# Shaping an antibody Fv against a bacterial response regulatory domain

How do you grip a surface where charged, polar and greasy side chains sit side by side? Covering a hydrocarbon patch is usually favorable, but covering the charge next door strips away water that something must replace. That was the problem posed by a largely helical site on a bacterial response regulatory domain-containing protein.

The target sequence: MSQKILVVDDCRLTREITRDMLDEAGFEVVTAECALSANPLIEASPPPDLILMDVVLPDVSGDRKARRMKSREVSRTIPVVLISTKPRDELRRLARQSGADGFLQKPLSRSLLLEEINRLLSS

The starting Fv: VH: QVQLQESGPGLVKPSQTLSLTCSFSGFSARLRGMGIGWIRQPSGKGLEWLAHIFPLGIKLYNPSLKSRLTISKDTSKNQVSLKITSVTAADTAVYFCAHLNQHEPFFKYWGQGTLVTVSS VL: DIQMTQSTSSLSASVGDRVTITCRASQSVYSYLNWYQQKPGKAVKLLIYYASSLQSGVPSRFSGSGSGTDYTLTISSLQQEDFATYFCQQIYFDPRTFGQGTKLEIK

The predicted pose of the binder on its target:
Amino acid sequence: MSQKILVVDDCRLTREITRDMLDEAGFEVVTAECALSANPLIEASPPPDLILMDVVLPDVSGDRKARRMKSREVSRTIPVVLISTKPRDELRRLARQSGADGFLQKPLSRSLLLEEINRLLSS
Amino acid sequence: QVQLQESGPGLVKPSQTLSLTCSFSGFSARLRGMGIGWIRQPSGKGLEWLAHIFPLGIKLYNPSLKSRLTISKDTSKNQVSLKITSVTAADTAVYFCAHLNQHEPFFKYWGQGTLVTVSS
Amino acid sequence: DIQMTQSTSSLSASVGDRVTITCRASQSVYSYLNWYQQKPGKAVKLLIYYASSLQSGVPSRFSGSGSGTDYTLTISSLQQEDFATYFCQQIYFDPRTFGQGTKLEIK
């Protein structure tokens, strides 16, 4: 009964580090390199239980992707956490404006990541 | 509002298992989903994080103590328990439980602490 | 483990003084640093989180600053109720670690 986390980030090293943290915690992890390649994973059966979305993506920024997801019935209920090196206050504002359910600052901390995932999946 | 209270044996003999319970109340539905952690403070010394448990059952332990620690929860009783095996005098401390905040990763609500003495 | 060093273990001051307490991390903790106040027989109280954010209900005479490895708690005008022990804590690296504390005593 492991929950599935989709990680959307164009940096291979970041995806691998994040996967390792989540695997260690018992989550199933799937990854995508951009907003477009994430679509089949978002629309899968079953869909991901939560999405970690980098703000800086090569095609569509993660906050814009999150906003589009929240406007669509197929994806609007999936929790989205924005990930960025941006200042914390700016990232908070982007999350609010996009309808994202949370945010985390880079570089990712294992403890902070697990706390945010637990918060969103426990509600 | 939010309250946490530790309970423990007061006195434990060396080599025995120390059992602690954290009872909590006053949480909103969202706050109830946050983690509970244990911190200890030997007399006149600094604070040491021991462990915490998340609502999904994921557990984190201080690596230097991991082999001796067990954290668990009983959601029906709003309790989190910590066990420390094979105690020595070095385990004499005030033990606190504390609640983690969902957006600011800090221990927002702390119990008053309970003293545990390890002595023959 | 990340070592958090509060170079002063005890500090004497008078009511009305400006007091500065320092905390140094063994490597950058990216401003994931909290300050707590502890008085004997009382629950520990959070003062500052994320290096500089003031917790609700904490008097504005308390402030935090710093980044990277060096962080500071400042009390702009010391009050009688501020005599206590102050701990920093980093929360970025596991295990989360505390400084050894700085005891603020009446001069």
């Amino acid at each position: 009964m492991s929950q599935k986390i989709l990680v959307v980030d164009d940096c291979r090293l970041t995806r691998e580090i994040t996967r390792d943290m989540l695997d260690e915690a018992g989550f199933e992890v799937v990854t995508a390199e951009c907003a477009l390649s994430a679509n089949p994973l978002i629309e899968a059966s079953p869909p991901p239980d939560l999405i970690l979305m980098d703000v800086v993506l090569p095609d569509v920024s993660g906050d814009r992707k999150a906003r589009r997801m929240k406007s669509r019935e197929v994806s609007r209920t999936i929790p989205v956490v924005l990930i960025s090196t941006k200042p914390r206050d700016e990232l908070r504002r982007l999350a609010r404006q996009s309808g994202a359910d949370g945010f985390l600052q880079k570089p990712l901390s294992r403890s902070l990541l697990l706390e945010e995932i637990n918060r969103l999946l426990s509600s | 509002q939010v309250q946490l209270q530790e309970s423990g044996p007061g006195l434990v003999k060396p080599s025995q298992t120390l059992s602690l319970t954290c009872s909590f109340s006053g949480f909103s539905a969202r706050l109830r989903g946050m983690g509970i952690g244990w911190i200890r403070q030997p007399s006149g010394k600094g604070l040491e994080w021991l462990a915490h448990i998340f609502p999904l059952g994921i557990k984190l332990y201080n690596p230097s103590l991991k082999s001796r620690l067990t954290i668990s929860k009983d959601t029906s009783k709003n309790q989190v328990s910590l066990k420390i095996t094979s105690v020595t005098a070095a385990d004499t401390a005030v033990y606190f439980c504390a609640h983690l905040n969902q957006h600011e990763p800090f221990f927002k609500y702390w119990g008053q602490g309970t003293l545990v003495t390890v002595s023959s | 483990d990340i070592q958090m060093t509060q170079s002063t273990s005890s500090l004497s001051a008078s009511v009305g003084d400006r007091v500065t307490i320092t905390c140094r991390a063994s490597q950058s903790v990216y401003s994931y640093l909290n300050w707590y106040q502890q008085k004997p027989g009382k629950a520990v109280k959070l003062l500052i989180y994320y290096a500089s954010s003031l917790q609700s209900g904490v008097p504005s005479r308390f402030s935090g600053s710093g980044s990277g490895t060096d962080y500071t708690l400042t009390i702009s005008s010391l009050q009688q109720e501020d005599f206590a022990t102050y701990f920093c804590q980093q929360i970025y690296f596991d295990p989360r670690t505390f400084g050894q504390g700085t005891k603020l005593e009446i001069k």

Every structure here came from a model, and every binding effect was computed from it, not measured. Numbering runs sequentially along each chain; antibody residues carry VH or VL, and all others belong to the target. Each variant was made from the best design so far, its parent, and replaced it only by outperforming it.

## 1. VL Asp94 to Ser

With VL Asp94 mutated to Ser, computed binding went down. In the parent, this CDR-L3 aspartate formed a salt bridge with target Arg110. The variant could not be placed reliably, but serine has no charge to offer, so losing that pairing was the likely cost.

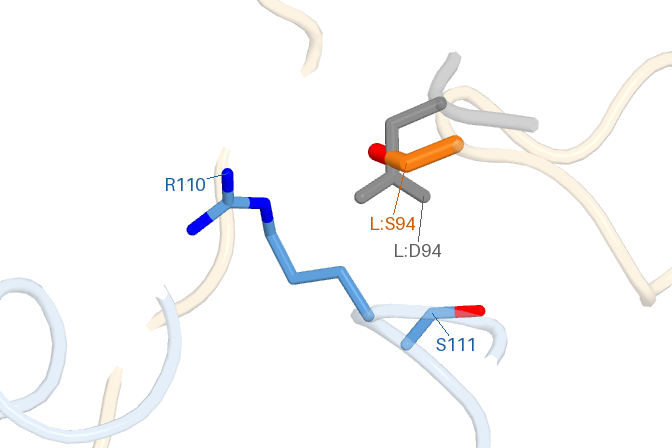
VL Asp94 to Ser, with the old side chain in gray, the new one in orange, and target Arg110 and Ser111 in blue. Only one of the repeated predictions is pictured each time, with dashes for its possible hydrogen bonds; only those that persist from model to model count as bonds in the text.

## 2. VH His103 to Pro

The variant carrying VH His103 to Pro outperformed its parent in silico and took its place. The CDR-H3 histidine had only grazed target Arg88 and Arg119. Proline settled against Arg119, and neighboring VH Gln102 gained a hydrogen bond to the backbone of target Glu115. Proline's ring restricts the main chain, which may have held the loop in a useful shape.

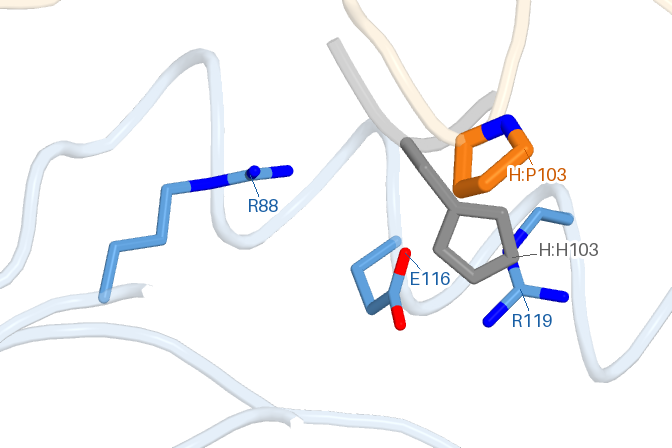
VH His103 to Pro, beside target Arg88, Glu116 and Arg119.

## 3. VL Arg96 to Ala

Mutating VL Arg96 to Ala sent computed binding sharply down. From CDR-L3, the arginine had made a salt bridge with Glu115 on the target helix. Alanine has neither the reach nor the charge for that, which probably explains why no dependable binding geometry emerged.

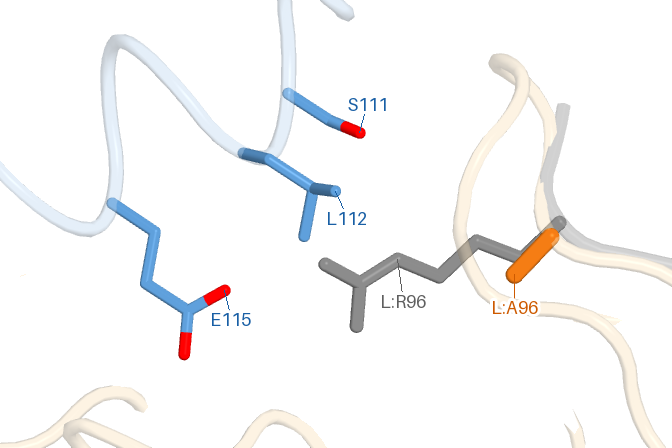
VL Arg96 to Ala, with target Ser111, Leu112 and Glu115.

## 4. VL Tyr32 to Ala

VL Tyr32 to Ala left computed binding about level. This CDR-L1 tyrosine had rested against target Arg88 and Leu112 and hydrogen-bonded to Gln105, whereas alanine kept no consistent contact. So a residue could look busy and still, apparently, be dispensable.

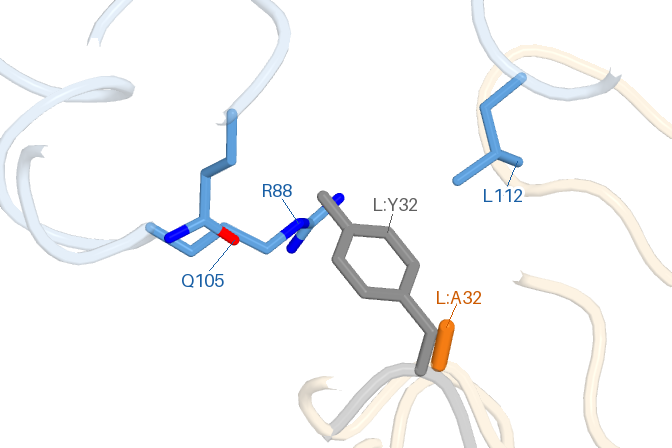
VL Tyr32 to Ala, near target Arg88, Gln105 and Leu112.

## 5. VH Pro103 to Glu and VL Tyr92 to Phe

Together, VH Pro103 to Glu and VL Tyr92 to Phe underperformed heavily in silico. The proline had leaned on target Arg119. The CDR-L3 tyrosine had lain against target Pro107 and Leu112, hydrogen-bonding to the Pro107 backbone and, through its own backbone, to Ser109. The variant's placement was uncertain, and the missing proline ring, the added charge or the missing hydroxyl could each have contributed.

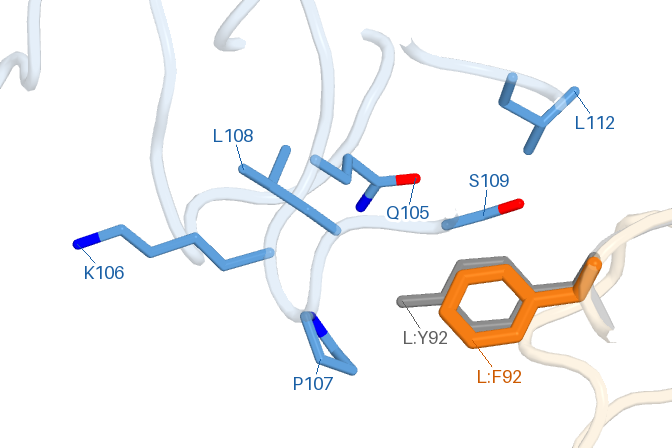
VL Tyr92 to Phe, among target residues including Pro107, Ser109 and Leu112.

## 6. VH Pro103 to Ile

Computed binding fell steeply with VH Pro103 to Ile. Where proline had met target Arg119, isoleucine gave no trustworthy arrangement. Since proline had now beaten both histidine and a hydrophobic replacement, its compact shape or backbone constraint seemed to matter more than greasiness.

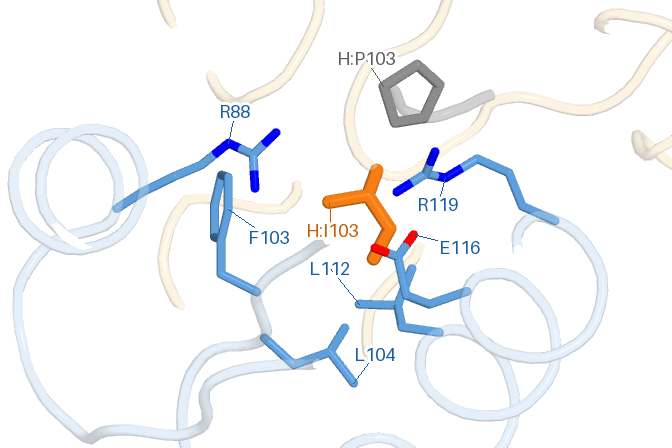
VH Pro103 to Ile, with target residues including Arg88, Leu112, Glu116 and Arg119.

## 7. VL Arg96 to Glu

The charge reversal VL Arg96 to Glu underperformed by a wide margin in silico. It replaced the salt-bridge partner of target Glu115 with another acid, and the modelled complex became uncertain. Repulsion was plausible, but alanine had also fared badly, so losing arginine may have been explanation enough.

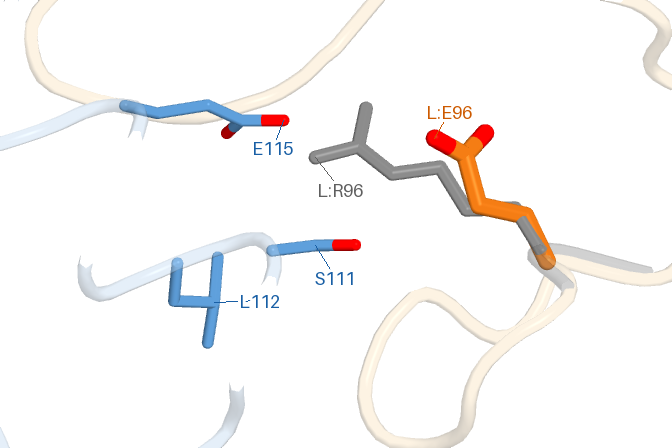
VL Arg96 to Glu, laid onto the parent's pose beside target Ser111, Leu112 and Glu115.

## 8. VH Phe54 to Lys and VH Gln102 to Asp

When VH Phe54 to Lys came with VH Gln102 to Asp, computed binding dropped far below the parent's. The CDR-H2 phenylalanine had covered target Glu115 and Asn118, while the glutamine bonded to the Glu115 backbone and touched Arg119. No convincing complex remained. Either new charge might have been costly to bury, and the pair could not tell us which.

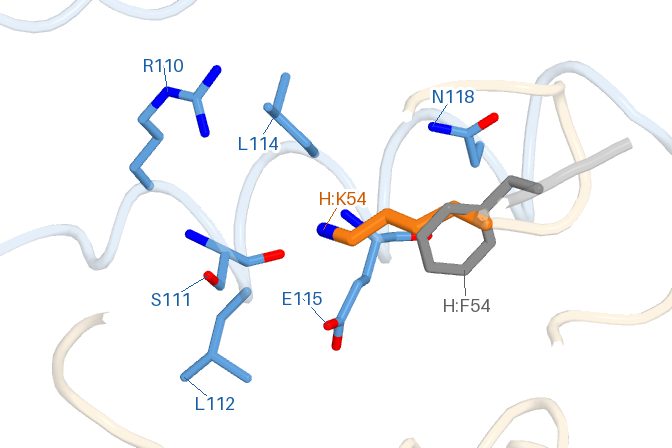
VH Phe54 to Lys, superimposed on the parent's pose near target Leu114, Glu115 and Asn118.

## 9. VH Phe54 to Leu

VH Phe54 to Leu drove computed binding strongly up, and this variant became the parent. Leucine touched the same target residues, Glu115 and Asn118, but its neighbors gained: VH Pro55 now met Asn118, and the VH Leu56 backbone hydrogen-bonded to it. The smaller side chain probably let CDR-H2 sit more snugly on the helix, outweighing a lost salt bridge between VH Glu104 and target Arg88.

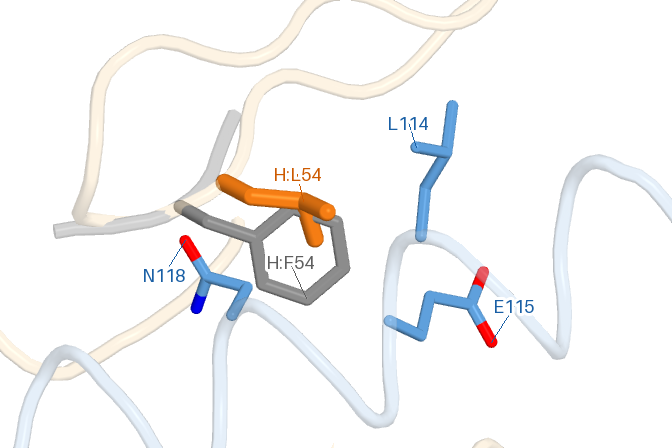
VH Phe54 to Leu, against target Leu114, Glu115 and Asn118.

## 10. VH Leu54 to Tyr

Changing VH Leu54 to Tyr gave a variant that greatly underperformed in silico. Tyrosine still touched target Glu115 and Asn118 and added a hydrogen bond to Glu115, and the VH Glu104 bridge to Arg88 returned. However, VH His52 lost its bond to Glu115, VH Pro55 left Asn118, and VH Leu56 left Ser122. Like phenylalanine, tyrosine seemed too bulky for the best fit of this loop.

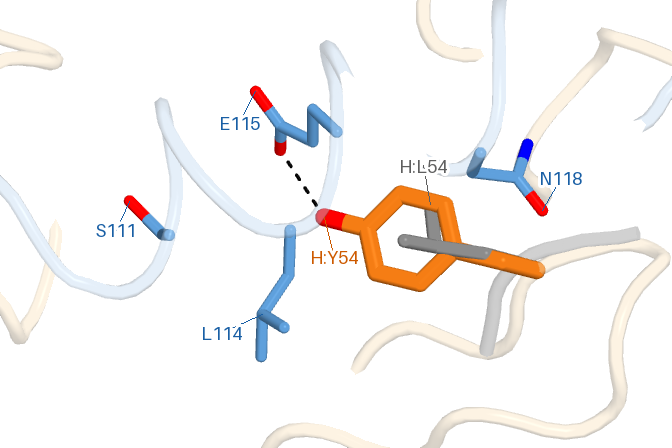
VH Leu54 to Tyr, with target Ser111, Leu114, Glu115 and Asn118.

## 11. VH His52 to Asn and VH Pro105 to Ala

Pairing VH His52 to Asn with VH Pro105 to Ala made little difference to computed binding. In CDR-H2, asparagine preserved the hydrogen bond to target Glu115; in CDR-H3, alanine skimmed Leu112 and Glu115 as proline had. Elsewhere, gains and losses may have cancelled: VH Glu104 bridged to target Arg88 and Arg92, for instance, while VH Ile58 parted from Leu114.

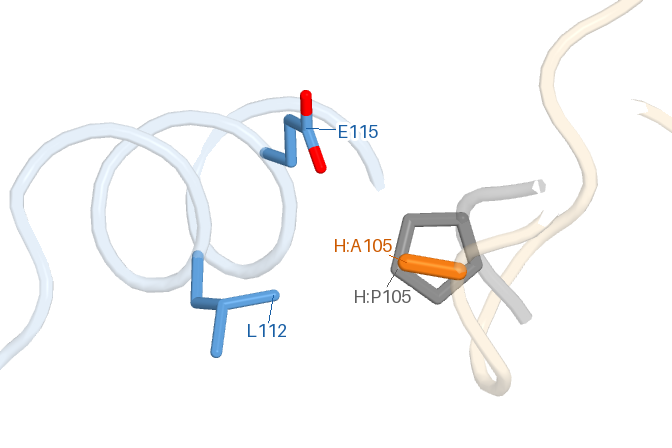
VH Pro105 to Ala, near target Leu112 and Glu115.

## 12. VH Leu100 to Arg

Computed binding went down with VH Leu100 to Arg. This CDR-H3 position traded simple packing against target Glu115 for a salt bridge, which sounds attractive. But that glutamate already had VL Arg96 as a partner, so another cation may not have repaid its desolvation. VL Asp94 also lost a hydrogen bond to the backbone of target Arg110.

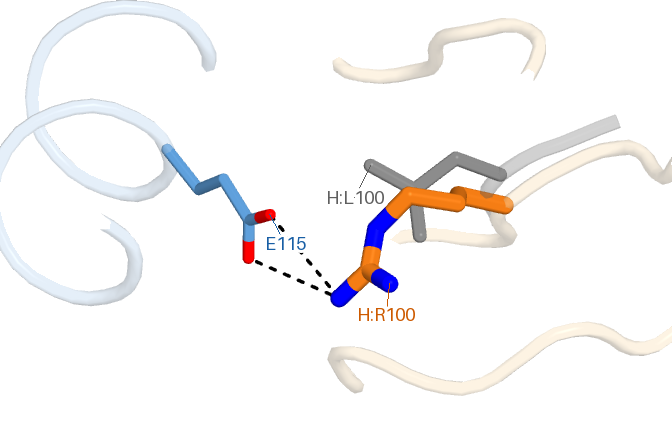
VH Leu100 to Arg, beside target Glu115.

## 13. VH Leu60 to Arg

The VH Leu60 to Arg variant underperformed severely in silico. The CDR-H2 leucine had nestled against target Ser111, and with arginine no clear docking arrangement was found. A long cation perhaps fitted poorly so near target Arg110.

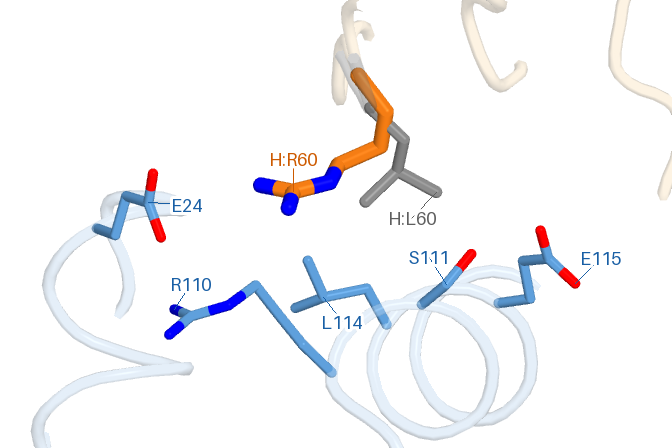
VH Leu60 to Arg, among target Glu24, Arg110, Ser111, Leu114 and Glu115.

## 14. VL Ile91 to Val and VL Pro95 to Ser

With VL Ile91 to Val and VL Pro95 to Ser, computed binding went up, and both CDR-L3 mutations were carried forward. Their own contacts did not explain it: VL position 91 stayed at the fringe of the interface, and VL position 95 made no lasting contact. Farther off, the VH Gly33 backbone gained hydrogen bonds to target Asn118 and Ser122, while some other contacts lapsed. The Fv may have shifted subtly, though neither mutation could be credited alone.

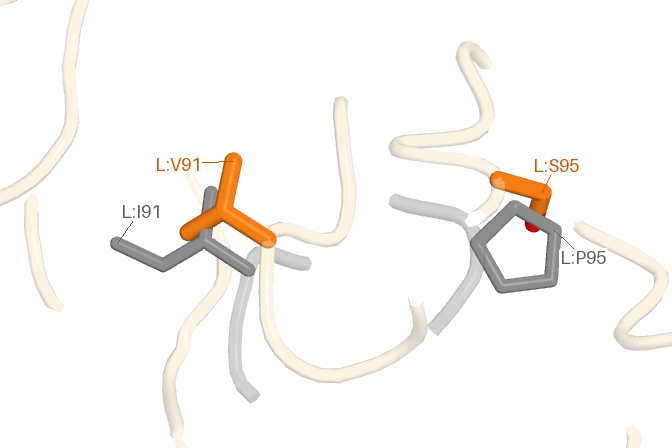
VL Ile91 to Val and VL Pro95 to Ser, with no target residue close enough to draw.

## 15. VH Gly35 to Ala

VH Gly35 to Ala roughly tied with the parent in silico, so glycine stayed. Neither residue engaged the target steadily from this CDR-H1 position. The VH Gly33 hydrogen bonds disappeared while VL Asp94 gained one to the backbone of target Ser111, suggesting that such bonds could be exchanged at little cost.

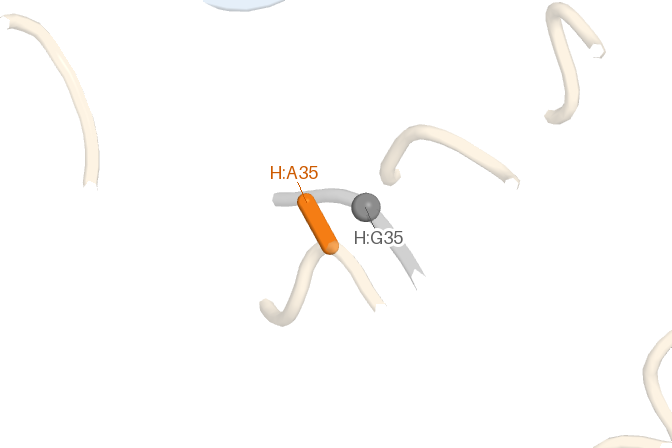
VH Gly35 to Ala, with no target residue within drawing range.

## 16. VL Asp94 to Lys

Switching VL Asp94 to Lys made computed binding plunge. The aspartate's salt bridge to target Arg110 was no longer possible, and the Fv found no well-defined position. Removing the charge with serine had hurt, and reversing it hurt greatly, consistent with repulsion added to a lost attraction.

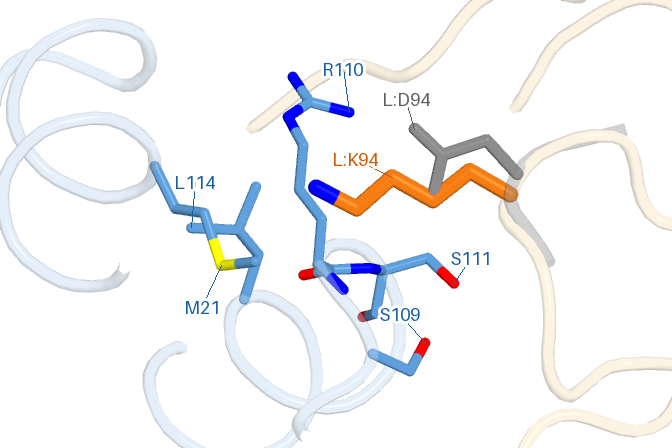
VL Asp94 to Lys, overlaid on the parent's pose near target Ser109, Arg110 and Ser111.

## 17. VH Leu100 to Tyr

After VH Leu100 to Tyr, computed binding was essentially unchanged, and the parent stood. Leucine had only brushed target Glu115 in this parent, whereas tyrosine pressed against it and formed a hydrogen bond. Meanwhile VH Gly33 lost its hydrogen bonds and VH Leu54 lost touch with target Asn118, possibly offsetting the gain. A large neutral residue thus appeared tolerable where arginine had been costly.

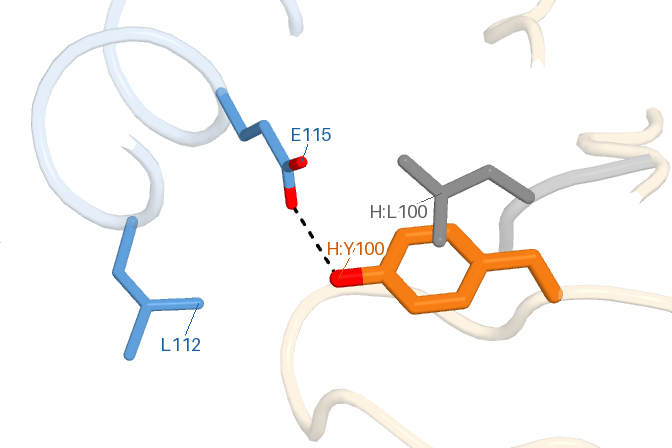
VH Leu100 to Tyr, with target Leu112 and Glu115.

## What this target asked of a binder

The best design was variant 14, which far outperformed the start in silico. It carried VH Phe54 to Leu, VH His103 to Pro, VL Ile91 to Val and VL Pro95 to Ser.

Its sequence: VH: QVQLQESGPGLVKPSQTLSLTCSFSGFSARLRGMGIGWIRQPSGKGLEWLAHILPLGIKLYNPSLKSRLTISKDTSKNQVSLKITSVTAADTAVYFCAHLNQPEPFFKYWGQGTLVTVSS VL: DIQMTQSTSSLSASVGDRVTITCRASQSVYSYLNWYQQKPGKAVKLLIYYASSLQSGVPSRFSGSGSGTDYTLTISSLQQEDFATYFCQQVYFDSRTFGQGTKLEIK

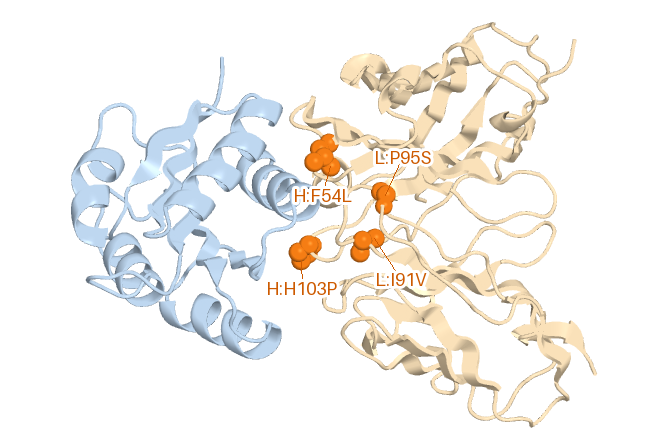
The final complex, with the target in pale blue, the Fv in pale orange, and side chains that differ from the start as orange spheres.

So what should we take away? On the light chain, the predictions favored matched charges: an acid at VL 94 for target Arg110, and arginine at VL 96 for target Glu115. They also favored VL Val91 and VL Ser95, tested only together.

On the heavy chain, they favored compact, nonpolar shapes along the target helix: leucine at VH 54 against Glu115 and Asn118, leucine at VH 60 beside Ser111, and proline at VH 103 against Arg119. VL 32 and VH 35 were more forgiving, each accepting alanine.

The predictions argued against removing or reversing either CDR-L3 charge, placing an aromatic ring at VH 54, giving up VH Pro103, or adding arginine at VH 60 or VH 100. Once the target's Arg110 and Glu115 had partners, they favored a close fit over extra side-chain bonds to Glu115.